Interviewer: The target is a DUF3841 domain-containing protein from Acetoanaerobium. What is the site like?

Designer: It is mostly helices and loops, mixing hydrophobic patches with charged side chains. Every structure and outcome here is computed, not measured.

Interviewer: The target sequence is: MKDTVTLWTRQDKRILEVLESKGRFIMDSAHIEEKQMDIAQYYLKLYNWFSDRASSHVERPSDVKYPIWCSISEEYMLRKTEDTVVLKLEVPRKNVIYFNGGRWDMVLNHMYIPRDEEDDRAFKLELKNRGINNSFTLVDGPNANFYPDLKRKIIASWDRVFEIEDWNDIFTLQANIWEIPSKWILEIEK

The starting minibinder, of 63 residues, is: MSREELKEIVREDVRFVIKHHNLDISDENEDKVVEELVDIGEKNGLEPREIKPYIYHVIQKYL

Predicted starting complex, target first:
């Protein structure tokens, strides 16, 4: 029955001008680069990966490259700051990219995401049997070129970011969208 | 949130990364990682979850 959901997103105040002039906001790399400065290249690489994989779950508009991060909970959303606004949105359910925030944290740290405890132990044992002391450099470091199979295995495990086991866990469950048309905006907290 | 409260949260996040990757890092260097991350968070007005993307980058400096 319910075909829309309520989301909250904290955004730079400057998006209000874009919403006024264009009726629609989409995220771009310049915004990410400005915020992330010295880790921008690292962050954009992973953000590109997320975007490409998310597009198979929710169709990405042809002019959009990056999703917009939202909260499913008003209580646990990012708090408004002097330079930001908070938008309360009513979004069609089909347009929401749901994902596991804890697993996204693992992606941000180039971690293998195991299926379960047995898989975790098996991965660690494989590293030990191959004489690899730690997994830190397998994705983006000296060992990445020497063990391309492990690099691929780790990156392949990251698709588990989109597997949701507990739809009621508001700390873990997060939501992204590809765009904000003005018509989705219910409220703006300035 | 106090700096000390933020530091405790950040330290747990850092230790999670250390444990997962089985990193060999001294207590002194772990402290430096945590201090740098907290400094980034305070300088930019970041909540703890917004600091997490910096862990991989910062911890590399101290390995």
């Amino acid at each position: 029955m319910k075909d829309t959901v309520t989301l909250w997103t904290r955004q730079d105040k400057r998006i209000l001008e874009v919403l006024e002039s264009k009726g629609r906001f989409i995220m771009d790399s310049a915004h990410i680069e400005e915020k992330q400065m010295d880790i921008a290249q690292y962050y954009l690489k992973l953000y590109n990966w997320f975007s490409d994989r998310a597009s198979s779950h929710v169709e990405r508009p042809s002019d959009v490259k990056y999703p917009i991060w939202c909260s499913i909970s008003e209580e646990y959303m990012l708090r408004k700051t002097e330079d930001t606004v908070v938008l309360k949105l009513e979004v069609p359910r089909k347009n929401v990219i749901y994902f596991n925030g804890g697993r996204w944290d693992m992606v941000l740290n180039h971690m293998y995401i195991p299926r379960d405890e047995e898989d975790d132990r098996a991965f660690k044992l494989e590293l030990k049997n191959r004489g690899i002391n730690n997994s830190f450099t397998l994705v983006d470091g000296p060992n990445a070129n020497f063990y391309p199979d492990l690099k691929r295995k780790i990156i392949a495990s990251w698709d588990r970011v989109f597997e949701i086991e507990d739809w009621n866990d508001i700390f873990t469950l997060q939501a992204n969208i590809w765009e904000i048309p003005s018509k989705w905006i219910l409220e703006i907290e300035k | 949130m106090s700096r000390e409260e933020l530091k405790e949260i950040v330290r747990e996040d850092v230790r999670f990364v250390i444990k997962h990757h089985n990193l060999d890092i001294s207590d002194e260097n772990e402290d430096k990682v945590v201090e740098e991350l907290v400094d980034i968070g305070e300088k930019n007005g970041l909540e703890p979850r917004e600091i997490k993307p910096y862990i991989y980058h910062v911890i590399q400096k101290y390995l």

Do arginine in place of Phe16 and glutamine in place of both Arg49 and Glu50 weaken the binder's interaction?

Designer: Yes, predicted binding falls far below that of the reference, meaning the best design so far. Phe16's packing on target Met106 and Met111 largely disappears. Also lost are Arg49's hydrogen bonds to the target backbone and Glu50's salt bridges to target Arg10 and Lys35. This mutant cannot separate those losses.

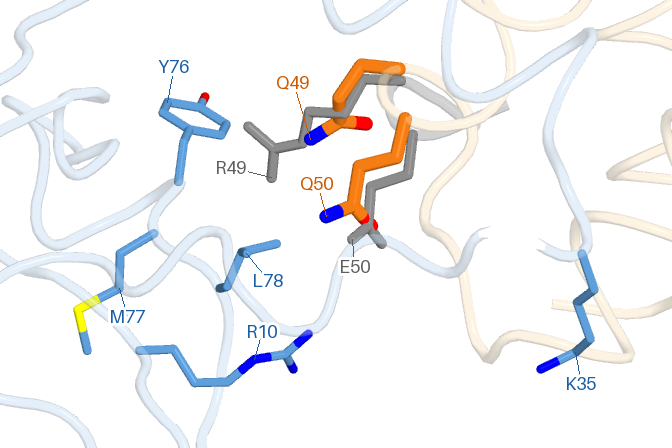
Glutamine in place of Arg49 and Glu50, with old side chains gray, new ones orange, and target residues, including Arg10, Lys35 and Leu78, blue. These views use one predicted model apiece and draw its polar contacts as dashes; the discussion ignores those that don't recur across predictions.

Interviewer: What would you expect from aspartate in place of Glu50, with tyrosine in place of both Lys52 and Leu63?

Designer: Expect much weaker binding. Asp50 has no steady partner, and Tyr52 touches target Asp105 without lysine's salt bridge. Tyr63 rests on target Phe136, as leucine does.

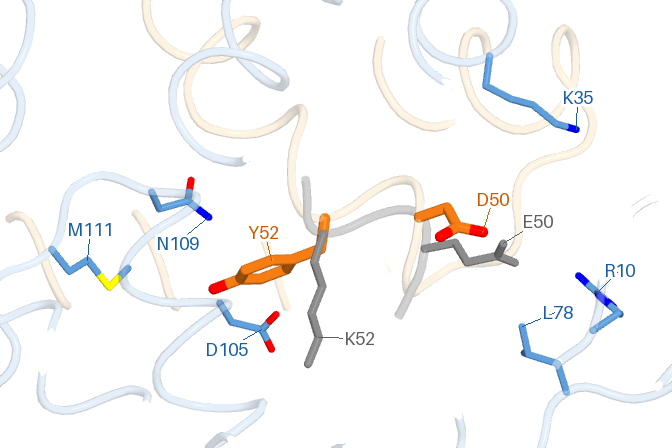
Tyrosine in place of Lys52 and aspartate in place of Glu50, with target Arg10, Lys35 and Asp105.

Interviewer: Is aspartate in place of Glu50 likely to be harmful alone?

Designer: Yes, it is predicted to be very harmful. The charge stays, but the side chain is a carbon shorter, probably too short to reach target Arg10 and Lys35. Packing on target Leu78 goes too, and neighbouring hydrogen bonds break. Binder Glu47 pairs with target Arg10 instead, apparently without compensating.

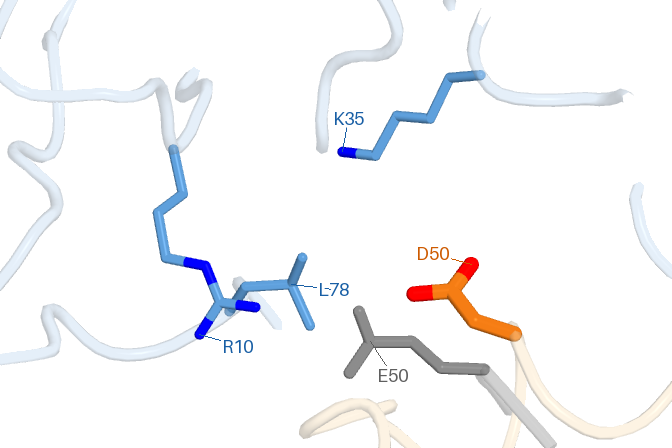
Aspartate in place of Glu50, with target Arg10, Lys35 and Leu78.

Interviewer: Does glutamine in place of Leu63 weaken the interaction?

Designer: No, the predicted interaction tightens, and this becomes the reference. Either residue lies against target Phe136, so the contacts don't explain the gain. A polar side chain may simply suit the binder's tail.

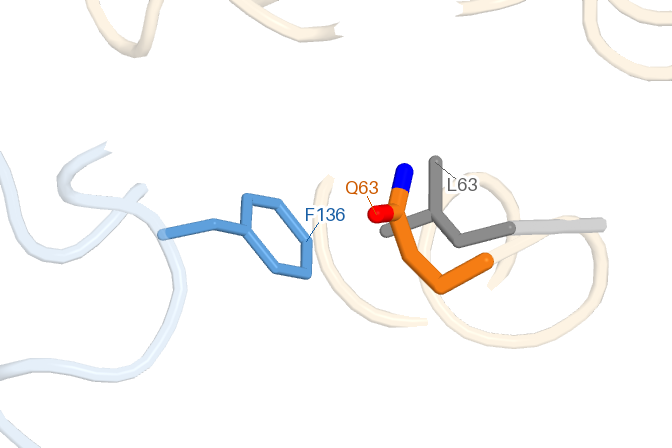
Glutamine in place of Leu63, beside target Phe136.

Interviewer: What would you expect from lysine in place of Glu12?

Designer: Expect roughly unchanged binding, so Glu12 stays. Neither residue at this first-helix position steadily touches the target, which probably explains why reversing the charge matters little.

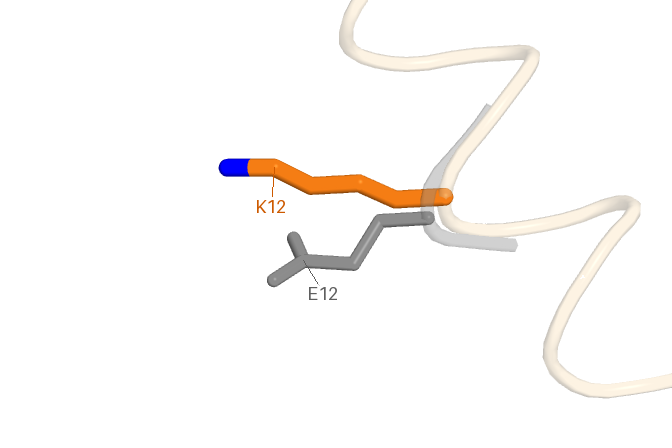
Lysine in place of Glu12, with no target residue close enough to draw.

Interviewer: Are phenylalanine in place of Arg49, isoleucine in place of Gln60 and valine in place of Gln63 likely to be harmful?

Designer: Yes, the predicted harm is large. Phe49 still meets target Leu78, but its ring cannot hydrogen-bond to the backbone of target Tyr76 and Met77. Ile60 stays on target Phe136, Val63 only grazes it, and hydrogen bonds elsewhere disappear. No single substitution can be blamed.

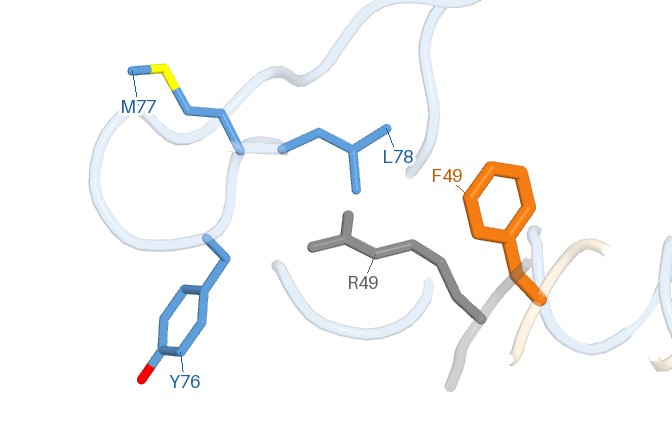
Phenylalanine in place of Arg49, with target Tyr76, Met77 and Leu78.

Interviewer: Does valine in place of His20 weaken the interaction?

Designer: No, the modelled interaction is essentially unaffected, and the reference stands. Valine keeps this first-helix contact with target Met111 but loses a hydrogen bond to the backbone of target Tyr112, suggesting that bond is dispensable.

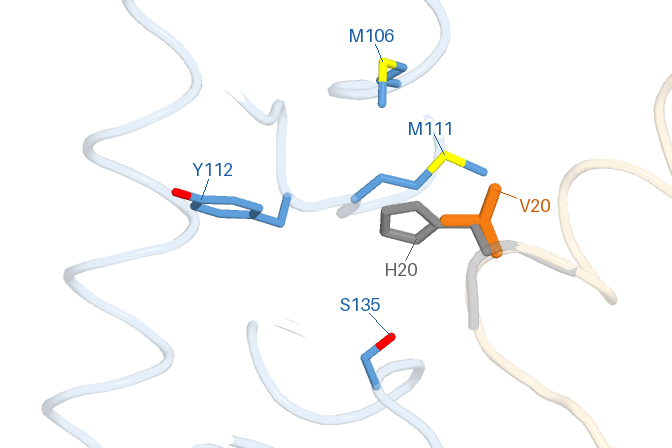
Valine in place of His20, with target Met111 and Tyr112.

Interviewer: What would you expect from proline in place of His57?

Designer: Expect stronger binding, and this mutant becomes the reference. Histidine leans on target Ile39, while proline also reaches target Tyr42. Proline often disrupts helices, but here in the third helix its compact, nonpolar ring may fit the hydrophobic patch better.

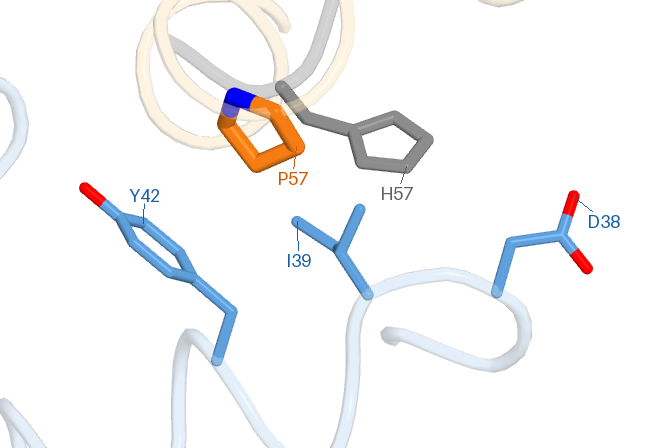
Proline in place of His57, with target Ile39 and Tyr42.

Interviewer: Are tryptophan in place of Phe16, glycine in place of His20 and histidine in place of Tyr54 likely to be harmful?

Designer: No, they are predicted to help, and all three enter the reference. Where Phe16 now packs only on target Met111, the larger tryptophan also covers target Asp105 and Met106. Gly20 scarcely touches the target, His54 stays on target Ile39, and binder Asn44 gains target Met37. Tryptophan's wider coverage is a plausible cause, but it isn't isolated.

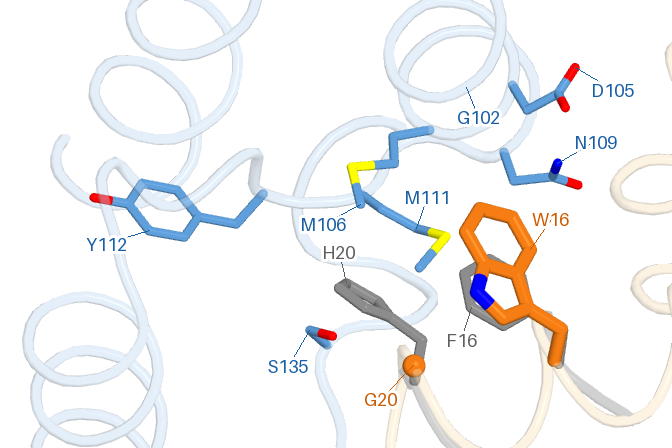
Tryptophan in place of Phe16 and glycine in place of His20, with target Asp105, Met106 and Met111.

Interviewer: Does glutamine in place of Val17 weaken the interaction?

Designer: Yes, it greatly weakens the predicted interaction. Valine sits against target Asn109, and glutamine adds a hydrogen bond there, plus contact with target Met111. However, binder Tyr56 loses its backbone hydrogen bond to that asparagine, and Glu50 its salt bridge to target Lys35. The longer, polar side chain may shift the binder's seating.

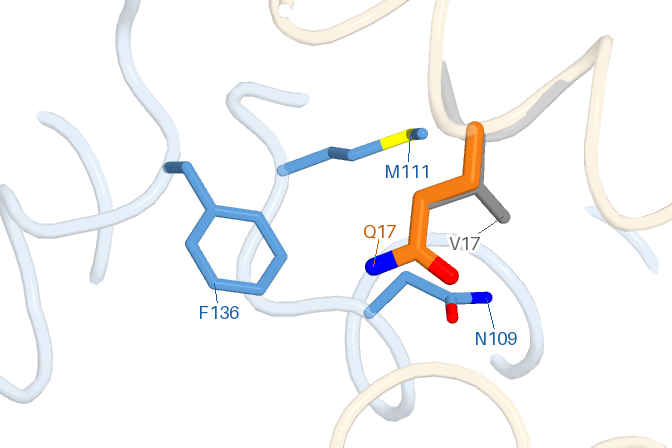
Glutamine in place of Val17, with target Asn109, Met111 and Phe136.

Interviewer: What would you expect from glutamine in place of Arg49, tryptophan in place of His54 and threonine in place of Ile55?

Designer: Expect similar binding, so none is kept. Gln49 gives up arginine's hydrogen bonds to the target backbone, while Trp54 extends beyond target Ile39 to its neighbours Met37 and Asp38. Position 55 only brushes target Asn109 either way. The effects may cancel, or each may be small.

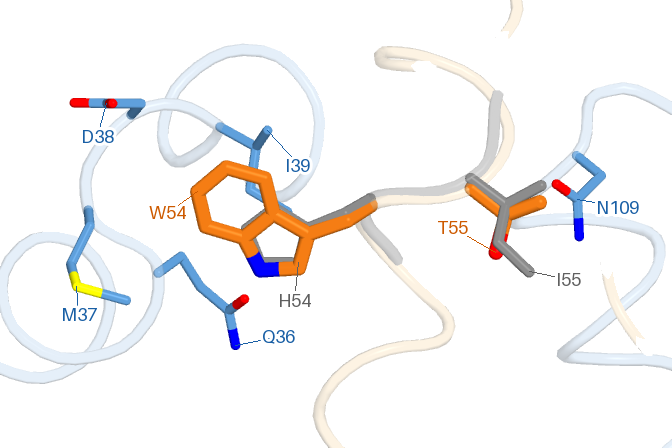
Tryptophan in place of His54 and threonine in place of Ile55, with target Met37, Asp38, Ile39 and Asn109.

Interviewer: Is threonine in place of His21 likely to be harmful?

Designer: No, it is predicted to be neutral, and His21 stays. Histidine hydrogen-bonds to target Asn109, Ser135 and Phe136. Threonine keeps only a backbone-to-backbone bond with that serine and packing on that phenylalanine. The contacts don't explain why losing so much costs so little.

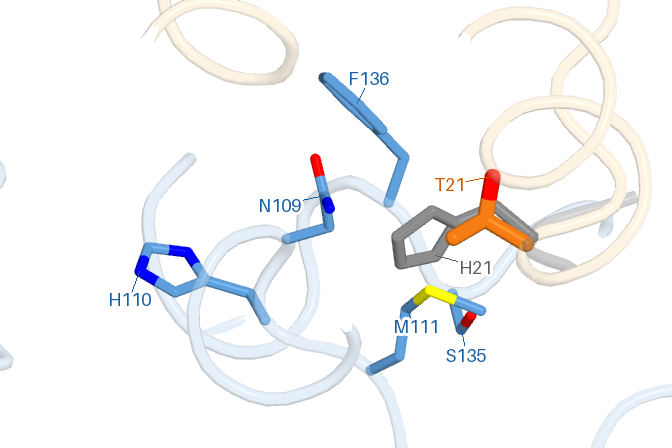
Threonine in place of His21, with target Asn109, Ser135 and Phe136.

Interviewer: Does histidine in place of Lys52 weaken the interaction?

Designer: No, computed binding is about the same, and the reference holds. Histidine still touches target Asp105, but trades that salt bridge for a hydrogen bond to target Asn109, which may compensate.

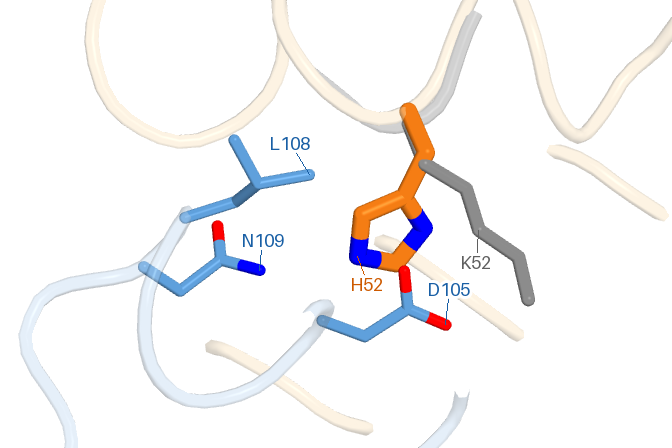
Histidine in place of Lys52, with target Asp105 and Asn109.

Interviewer: What would you expect from valine in place of Arg49?

Designer: Expect little change, so Arg49 remains. Valine loses the hydrogen bonds to target Tyr76 and Met77 and hardly reaches target Leu78. Arginine thus looks dispensable here, hinting that the earlier large losses involving it owe more to the accompanying substitutions.

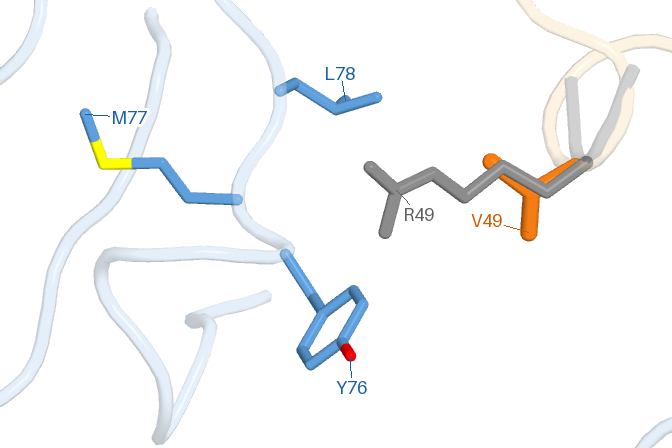
Valine in place of Arg49, with target Tyr76, Met77 and Leu78.

Interviewer: Are histidine in place of Asn44, phenylalanine in place of Tyr56 and alanine in place of Pro57 likely to be harmful?

Designer: No, the prediction is neutral, and the reference stands. His44 stays on target Met37, while Ala57 loses most of proline's packing. Phe56 lacks tyrosine's hydrogen bonds but still nestles among target Tyr42, Asn109, His110 and Phe136, so the ring may matter more than the hydroxyl.

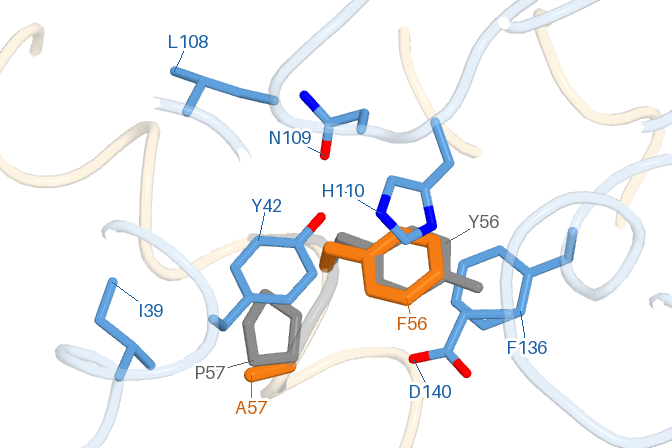
Phenylalanine in place of Tyr56 and alanine in place of Pro57, with target Ile39, Tyr42, His110 and Phe136.

Interviewer: Do isoleucine in place of Glu50, glutamine in place of His54 and valine in place of Ile55 weaken the interaction?

Designer: Yes, predicted binding weakens, so none is kept. Uncharged Ile50 cannot pair with target Arg10 and Lys35. Gln54 gains contact with target Tyr43, and Val55 remains peripheral. Losing glutamate is the likeliest cause, consistent with every other mutant at position 50.

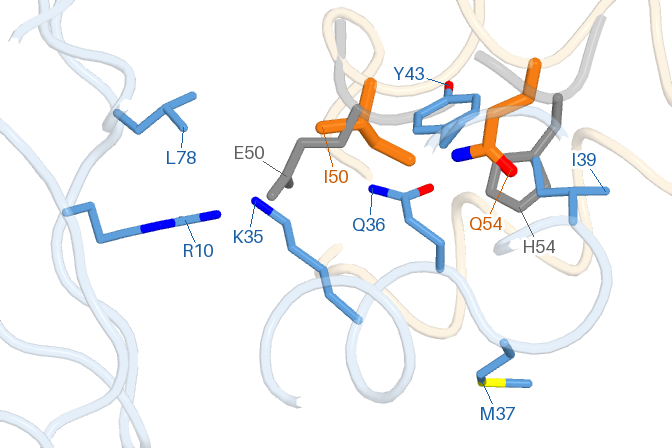
Glutamine in place of His54 and isoleucine in place of Glu50, with target Arg10, Lys35, Ile39 and Tyr43.

Interviewer: What would you expect from serine in place of Asn44, methionine in place of Ile55 and asparagine in place of Pro57?

Designer: Expect roughly unchanged binding, leaving the reference as it is. Ser44, in the second helix, nearly loses target Met37, and Met55 only skims target Asn109. Asn57 preserves the packing on target Ile39 and Tyr42, so that contact doesn't require proline.

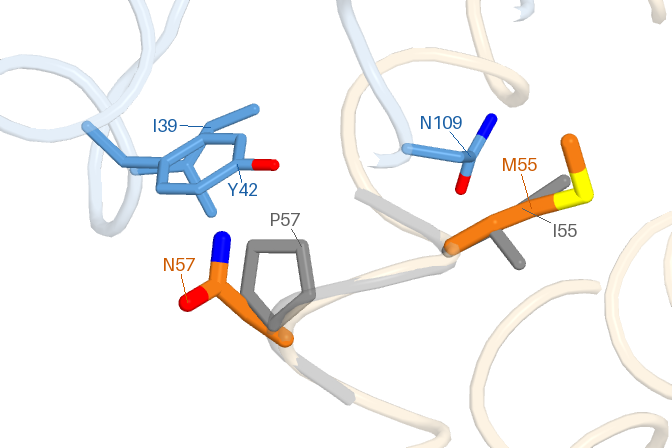
Asparagine in place of Pro57 and methionine in place of Ile55, with target Ile39, Tyr42 and Asn109.

Interviewer: Which design is best overall?

Designer: The one carrying Trp16, Gly20, His54, Pro57 and Gln63. It is predicted to bind far better than the start, with a confidently modelled interface. Its sequence is: MSREELKEIVREDVRWVIKGHNLDISDENEDKVVEELVDIGEKNGLEPREIKPHIYPVIQKYQ

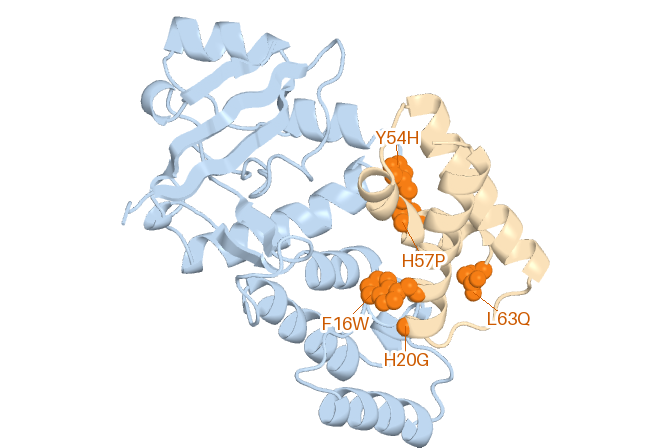
The final complex, target pale blue and binder pale orange, with side chains that differ from the start as orange spheres.

Interviewer: What does this target want from a binder?

Designer: The predictions most clearly favor glutamate at binder position 50, with the charge and length to reach target Arg10 and Lys35. They also favor compact valine at 17, against target Asn109.

Much of the remaining interface is packing. An aromatic ring at 56 sits between target Tyr42 and Phe136, and tryptophan at 16 covers target Met106 and Met111, though its gain is shared with Gly20 and His54. Proline at 57 and glutamine at 63 each improve predicted binding alone, although proline is replaceable in some combinations. Binder positions 12, 20, 21, 49 and 52 tolerate the single substitutions tried.

The predictions argue against shortening or neutralizing Glu50, and against glutamine at 17, where a new hydrogen bond comes with losses elsewhere in the interface.